# Mutating a minibinder against a bacterial nucleotidyltransferase domain

The target, from a bacterial polymerase beta nucleotidyltransferase domain-containing protein: MILRDKDKQVLTLLFSSINSPIEVIAYGSRVNNTAHEGSDLDLVIRTKNHEPISLSIYSNLVEKIRQSNIPFLVELRDWNTLPTSFHKQIEKNCTIIYSNIN

The starting minibinder, 68 residues long: SLLEILDRLQRLSPRHAIYFGRRIIAEGPSARPVLKRLLDRLRDSLGGDPSDREEREELARDIRRALQ

Co-folded model of the target and the binder:
């Protein structure tokens, strides 16, 4: 996966503030080696039981990412709003970048 | 409120406001006022990023279907 260690550390700290069981999955160009250092980072968040994440939690995460010093766009989507065909694409080639699910 | 969240996301990130819209379609009848507001904003040609146009158009169609 193409992601600087310092940017991963910023994201990990940010996601660690979430007390409910979640995982954050990277997909797209940064995972399939078609990206460069300026490419968007495509992320999806899902809960342990794949239930929808709270809308207030979602909006707060988007805000915190925008306030970070990460020098590229980070797109964060909710697993539950993606088409089922997109689920299959993500599961085919993805990397879990954060999980507090044991 | 859902309207306050929508307004904040549109200022911070129009793309994530689109993703938020997809999430609230499933909220049922209580979300209809928010969906109507979002549909009006999607029809407004002000400030739309061309790279998001296809997703905005698809969302508008899905909202219209949900409001029927």
């Amino acid at each position: 996966m193409i992601l600087r260690d310092k940017d991963k550390q910023v994201l990990t700290l940010l996601f660690s503030s979430i007390n409910s069981p979640i995982e954050v999955i990277a997909y797209g160009s940064r995972v399939n080696n078609t990206a460069h250092e300026g490419s968007d980072l495509d992320l999806v968040i899902r809960t342990k039981n794949h239930e929808p994440i709270s809308l207030s939690i979602y909006s707060n995460l988007v805000e915190k990412i925008r306030q970070s010093n990460i020098p590229f766009l980070v797109e964060l989507r909710d697993w539950n709003t993606l088409p089922t065909s997109f689920h299959k694409q993500i599961e085919k080639n993805c990397t879990i970048i954060y999980s507090n699910i044991n | 409120s859902l309207l306050e969240i929508l307004d904040r996301l549109q200022r911070l990130s129009p793309r994530h406001a689109i993703y938020f819209g997809r999430r609230i379609i499933a909220e049922g009848p209580s979300a209809r006022p928010v969906l109507k507001r979002l549909l009006d904003r999607l029809r407004d040609s002000l400030g739309g990023d061309p790279s998001d146009r296809e997703e905005r158009e698809e969302l508008a169609r899905d909202i219209r279907r949900a409001l029927q």

The site spanned a helix and a strand of the target. The helix offered a largely hydrophobic patch of Leu55, Tyr58 and Val62, bordered by Ser59, Asn60, Glu63 and Arg66, while the strand placed Leu76 among the charged Glu75, Arg77 and Asp78. The binder met this surface with its first two helices and the loop between them.

All structures and binding outcomes here were predicted by a model, not measured. Each design was built on, and compared with, the best sequence up to that point, called the parent sequence.

## R23W

Binder Arg23, in helix 2, lay against target Pro52, Leu55 and Thr81 and formed a salt bridge with Asp78. For the binder carrying R23W, predicted association with the target was disfavored relative to the parent sequence. No reliable bound arrangement emerged. Tryptophan offers ample hydrophobic surface, but its rigid, neutral ring probably could not replace a flexible chain ending in a positive charge.

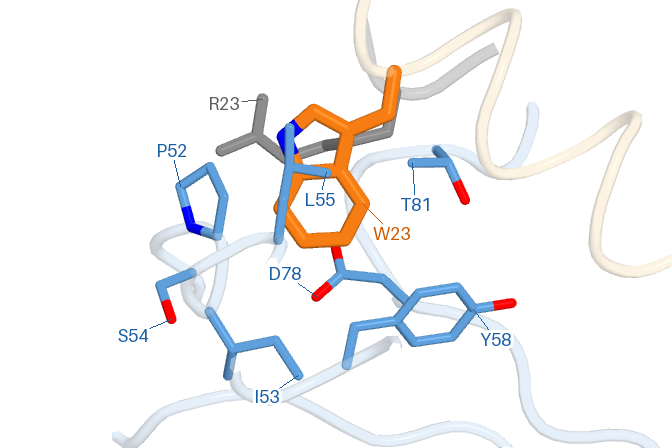
R23W near target Leu55, Asp78 and Thr81, with the old side chain in gray, the new one in orange and target residues in blue. The close-ups each come from a single predicted structure, whose polar contacts are dashed; the text follows the consensus of the predictions, so the two can differ.

## L12R

Leu12, in the binder's connecting loop, rested against target Glu63. The predicted verdict on L12R was greatly reduced binding, and the binder's placement became uncertain. Although arginine could in principle pair with that glutamate, the position may need a compact hydrophobic group, and nearby target Arg66 could repel a positive one.

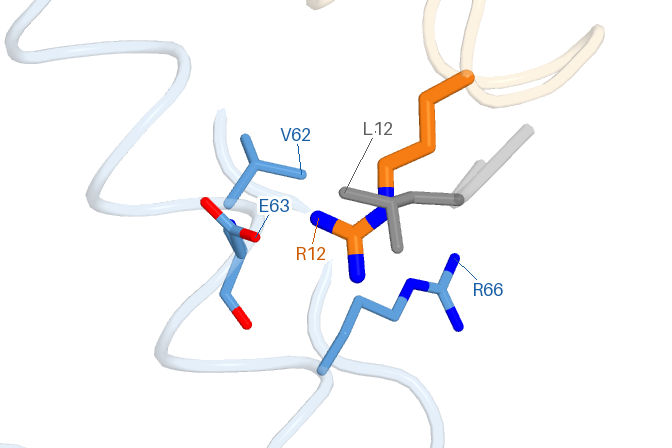
L12R laid onto the parent's pose, with target Val62, Glu63 and Arg66.

## I5A+H16P

Binder Ile5, in helix 1, only grazed target Ser56 and Ser59. Binder His16, in helix 2, contacted target Val62 and Leu76 and hydrogen-bonded to the Leu76 backbone. Variant I5A+H16P behaved in the model as a severely compromised binder, with no dependable pose. Proline removes that hydrogen-bonding side chain and tends to distort helices, making it the likelier cause, though the mutations were not separated.

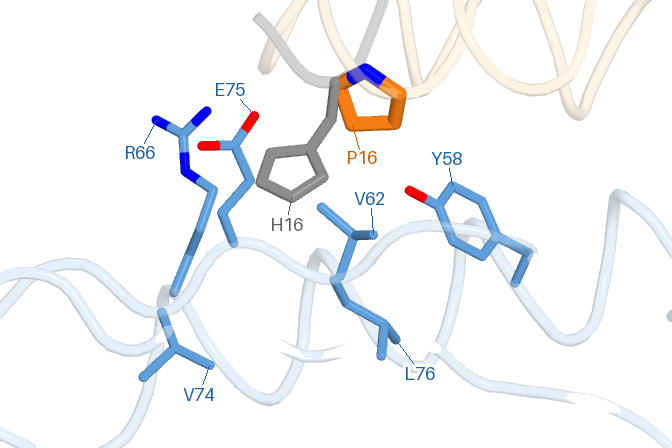
H16P beside target Tyr58, Val62 and Leu76.

## I5H+Y19D

This design changed the binder's peripheral Ile5 along with Tyr19, a helix 2 residue that hydrogen-bonded to target Glu75 and leaned on Arg77. With I5H+Y19D, computed association was less favorable than for the parent sequence, and the new contacts were unresolved. Aspartate lacks the ring and may be repelled by target Glu75 and Asp78, although the histidine could also have contributed.

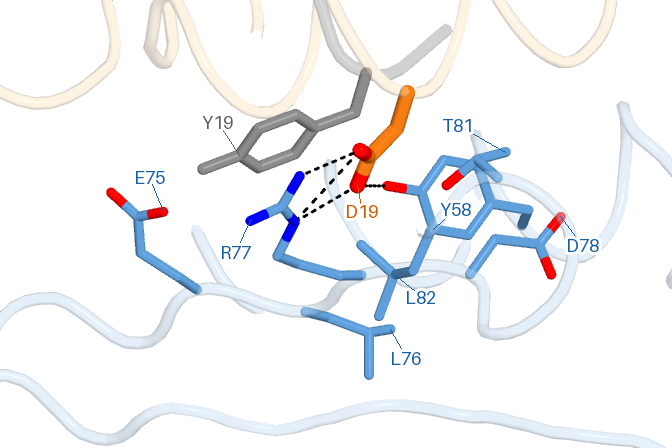
Y19D facing target Glu75, Arg77 and Asp78.

## R23A

Alanine trimmed away the binder side chain that reached target Pro52, Leu55, Asp78 and Thr81. The modelled verdict on R23A was reduced binding, without a well-defined complex. Since both a large and a small neutral replacement fell short, arginine's combination of reach and charge appeared to matter.

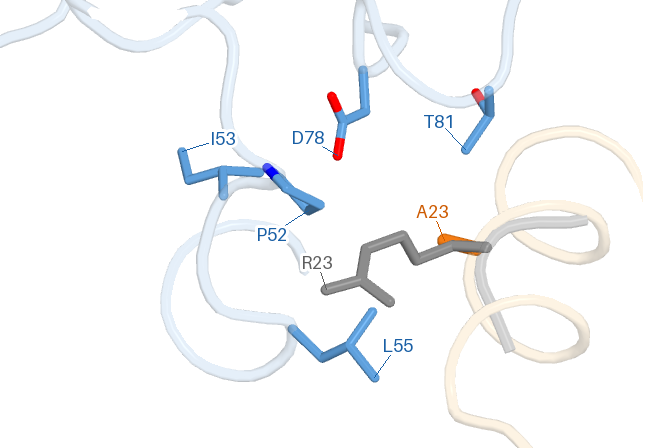
R23A superimposed on the parent's pose, with target Leu55, Asp78 and Thr81.

## I5L+I18P

Binder Ile5 skimmed the target helix, while binder Ile18, in helix 2, made no lasting contact with the target. Variant I5L+I18P was predicted to be a compromised binder and could not be positioned reliably. Direct contacts explain little here. A plausible cause is that proline, which lacks a backbone amide hydrogen, disturbed the helix holding much of the interface.

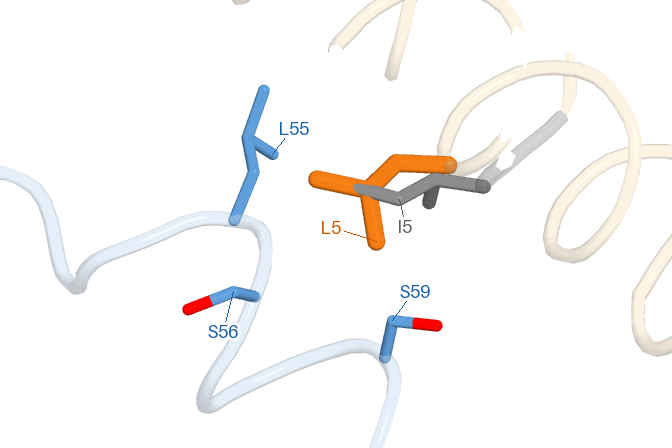
I5L near target Leu55, Ser56 and Ser59.

## Y19M+R23A

Both binder residues engaged the target strand, Tyr19 at Glu75 and Arg77, and Arg23 at Asp78. For the binder carrying Y19M+R23A, association was predicted to be disfavored relative to the parent sequence. Its bound geometry was uncertain. R23A had already been unfavorable alone, so the result said little about methionine except that it did not rescue the loss.

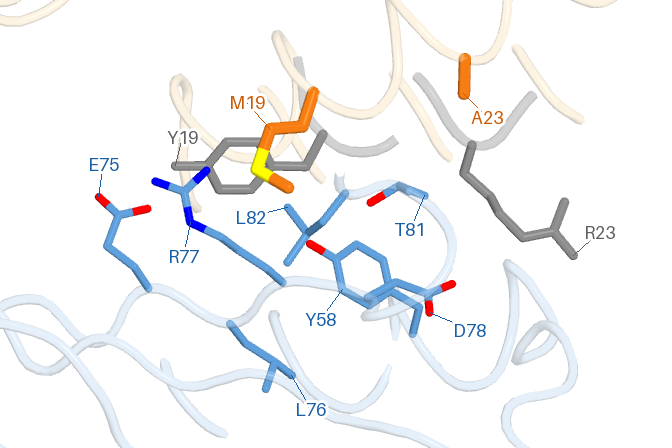
Y19M+R23A with target Glu75, Arg77, Asp78 and Thr81.

## R8K+R15I

Binder Arg8, in helix 1, formed a salt bridge with target Glu63, and binder Arg15, in helix 2, did likewise with target Asp40 and Glu75. The computed verdict on R8K+R15I was reduced binding, with no trustworthy pose. Altered charge pairing or isoleucine's branched shape could have been responsible, but neither mutation was isolated. The starting binder remained the parent sequence.

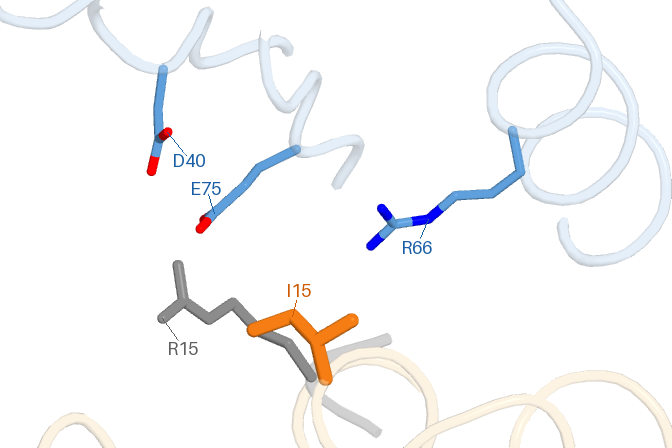
R15I laid onto the parent's pose, with target Asp40, Arg66 and Glu75.

## H16Q+F20L

Binder His16 sat against target Val62 and Leu76, and one helical turn away, binder Phe20 touched target Leu55. Variant H16Q+F20L behaved in the prediction as a greatly improved binder and became the parent sequence.

Binder Gln16 kept the histidine's contacts, including the hydrogen bond to the target Leu76 backbone, and added a hydrogen bond to target Tyr58. Binder Leu20 settled against target Tyr58 and Ser59. Elsewhere, binder Arg8 gained packing against target Glu63, and binder Arg11 met target Arg66 despite their like charges. Binder Leu9 and Leu12 left target Ser59 and Glu63, respectively, and binder Tyr19 lost its hydrogen bond to target Glu75. A flexible amide and a smaller hydrophobic neighbor probably fitted better around target Tyr58, although this comparison could credit only the pair.

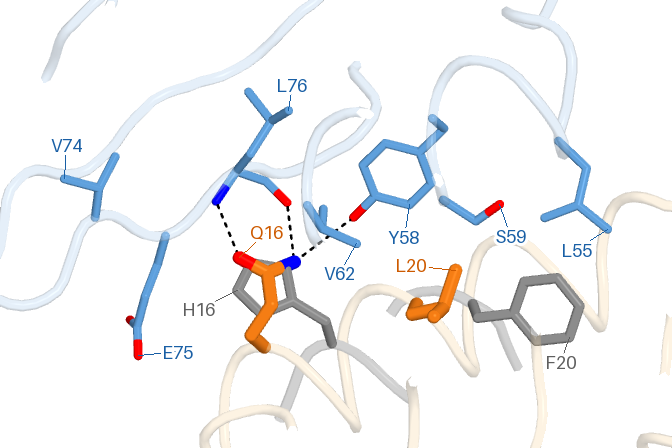
H16Q+F20L among target Leu55, Tyr58, Ser59, Val62 and Leu76.

## I5L+Y19E

In the new parent sequence, binder Ile5 contacted target Leu55, and binder Tyr19 lay along target Arg77. With I5L+Y19E, predicted association was strongly disfavored, and no clear interface emerged. Glutamate might seem a partner for that arginine, but it sacrifices the aromatic surface and brings negative charge toward target Glu75. That may explain the loss, though I5L could share the blame.

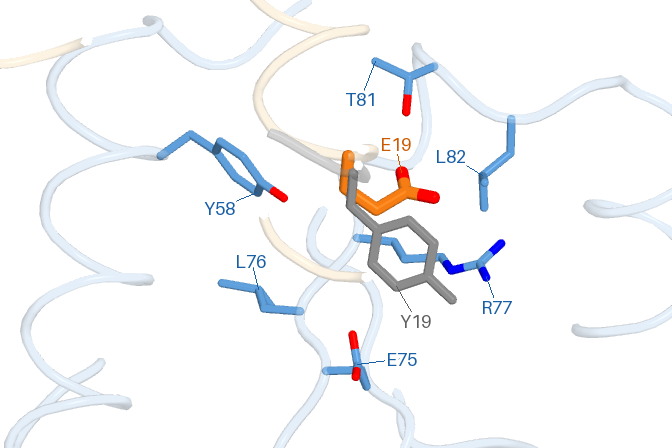
Y19E beside target Glu75, Leu76 and Arg77.

## L12P+Q16E

Binder Leu12 now touched target Val62 and Arg66, while binder Gln16 linked target Tyr58 and the Leu76 backbone. The predicted verdict on L12P+Q16E was sharply reduced binding, with the pose left in doubt. Charged glutamate resembles glutamine in shape but cannot donate hydrogen bonds and is costly to bury. Proline may also have reshaped the loop.

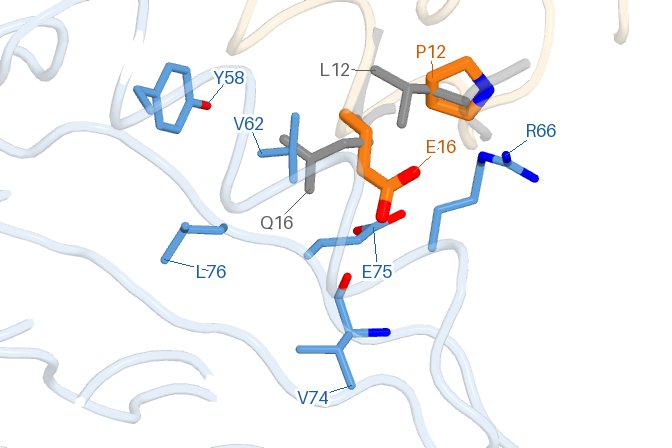
L12P+Q16E overlaid on the parent's pose, with target Tyr58, Val62, Arg66 and Leu76.

## L20V+E27Y

Binder Leu20 nestled against target Tyr58 and Ser59, and binder Glu27, farther along helix 2, touched target Leu55. Variant L20V+E27Y was modelled as a badly compromised binder whose contacts could not be assigned. Valine is shorter than leucine and less suited to helices, while tyrosine might have crowded target Leu55. Either change could account for the result.

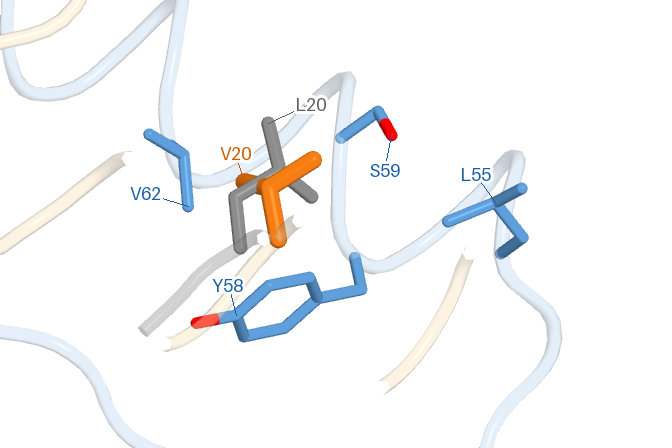
L20V near target Leu55, Tyr58, Ser59 and Val62.

## R15M

Binder Arg15 still formed salt bridges with target Asp40 and Glu75. For the binder carrying R15M, predicted association was favored over the parent sequence, and the mutation was carried forward.

Binder Met15 merely brushed target Glu75, and a hydrogen bond from binder Ser13 to that glutamate also disappeared, so the contacts did not explain the gain. Exposed salt bridges often contribute little because water competes for both partners. Methionine may also have eased repulsion among the binder's many arginines while preserving the helix.

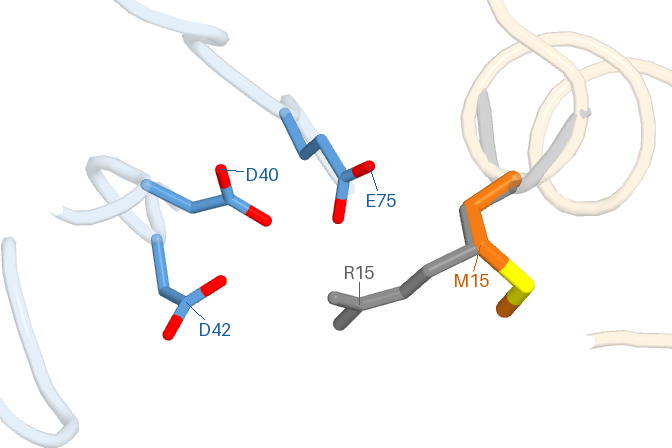
R15M with target Asp40, Asp42 and Glu75.

## I5P+Y19K

In this parent sequence, binder Ile5 met target Leu55, and binder Tyr19 lay across target Glu75 and Arg77. The computed verdict on I5P+Y19K was greatly reduced binding, without a credible docked structure. Proline may have disrupted helix 1, and lysine replaced a broad ring with a positive charge near target Arg77. Their separate effects remained unknown.

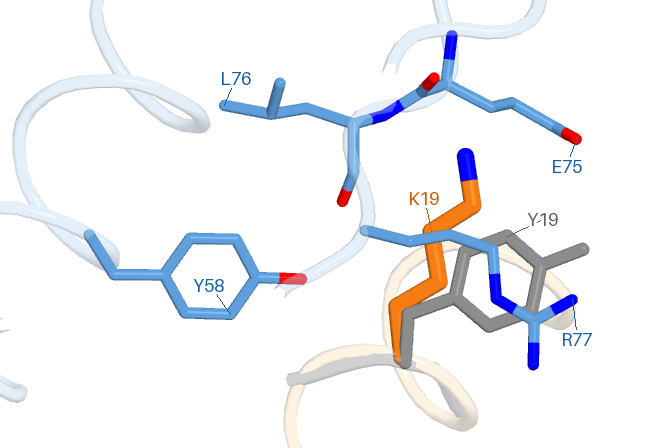
Y19K laid onto the parent's pose, with target Glu75 and Arg77.

## Q16H

This mutation restored the starting histidine in place of binder Gln16, which touched target Val62 and hydrogen-bonded to Tyr58 and the Leu76 backbone. Variant Q16H was predicted to be a far poorer binder, with no settled pose. As a single change, it showed that glutamine mattered in this background, probably because a rigid ring could not satisfy the same hydrogen-bond partners. It left the separate contribution of F20L open.

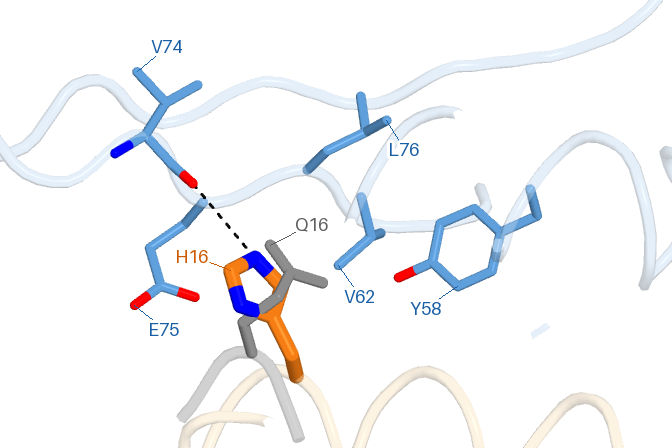
Q16H among target Tyr58, Val62 and Leu76.

## R8H+I24M

Binder Arg8 now hydrogen-bonded to target Ser59 and Asn60 and ran alongside Glu63. Binder Ile24, in helix 2, contacted target Leu55. With R8H+I24M, modelled association was strongly disfavored relative to the parent sequence, and the interface was poorly defined. Histidine may have fitted awkwardly against the target helix, or methionine may have loosened the packing around target Leu55.

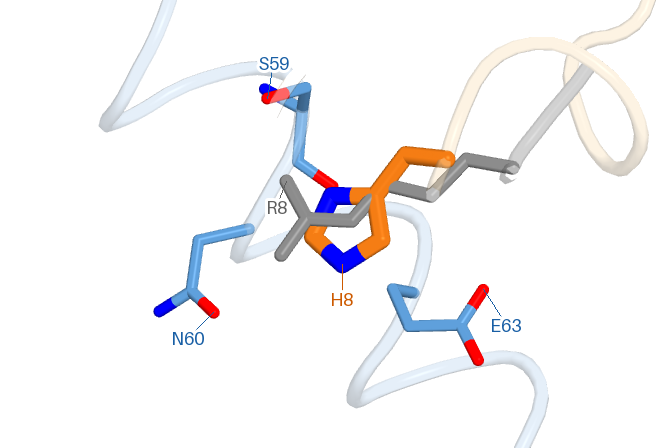
R8H beside target Ser59, Asn60 and Glu63.

## Y19F

This mutation removed only the hydroxyl of binder Tyr19, which rested on target Glu75 and Arg77. The predicted verdict on Y19F was essentially unchanged binding, so the parent sequence was retained. Phenylalanine covered the same target residues, suggesting that the ring did the useful work here.

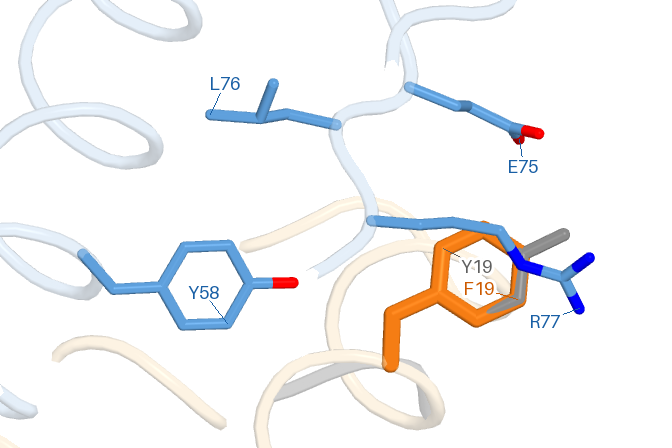
Y19F with target Tyr58, Glu75, Leu76 and Arg77.

## R8V

Binder Arg8, with its contacts to target Ser59, Asn60 and Glu63, was next replaced on its own. Variant R8V behaved in the model as roughly equivalent to the parent sequence and was not carried forward. Valine touched target Glu63 but lost the hydrogen bonds, which therefore seemed dispensable. The R8H+I24M result thus more likely reflected histidine itself or I24M than the absence of arginine.

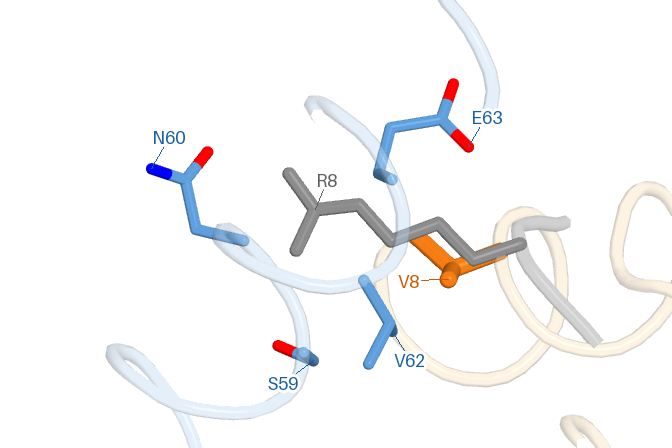
R8V near target Ser59, Asn60, Val62 and Glu63.

## The resulting binder

The best design overall carried R15M+H16Q+F20L. It was predicted to bind far better than the starting binder, and its interface was modelled with confidence.

Its sequence: SLLEILDRLQRLSPMQAIYLGRRIIAEGPSARPVLKRLLDRLRDSLGGDPSDREEREELARDIRRALQ

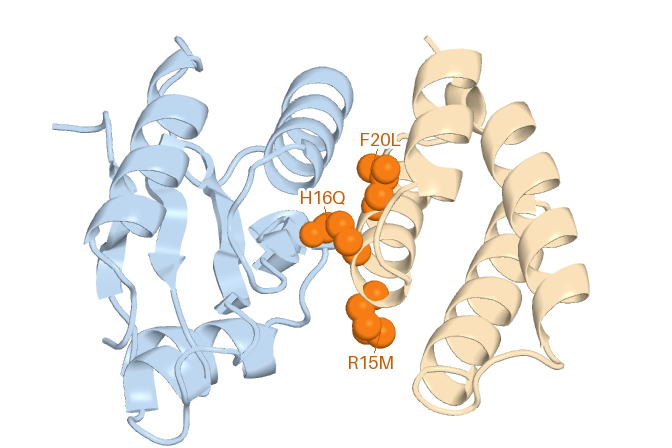
The whole final complex, with the target in pale blue, the binder in pale orange and the side chains changed by R15M+H16Q+F20L as orange spheres.

## What this target wants from a binder

The predictions favored an interface centered on the binder's second helix. The clearest preferences were glutamine at position 16, bridging target Tyr58 and the Leu76 backbone, and arginine at 23, reaching past target Leu55 to Asp78. Position 19 accepted either tyrosine or phenylalanine over target Glu75 and Arg77. Leucine at 20 fitted against target Tyr58 and Ser59, although it was never varied alone.

Around this core, the favored binder placed Leu12 against target Val62 and Arg66, and gathered its own Ile5, Ile24 and Glu27 around target Leu55. Some polar contacts appeared optional: binder position 8 tolerated valine, and position 15 did better with methionine than with a salt-bridging arginine.

The predictions argued against arginine at binder position 12, histidine at 16, and alanine or tryptophan at 23. With less certainty, because the evidence came from paired mutations, they also favored keeping charged side chains out of positions 16 and 19 and adding no prolines to the binding helices or their connecting loop.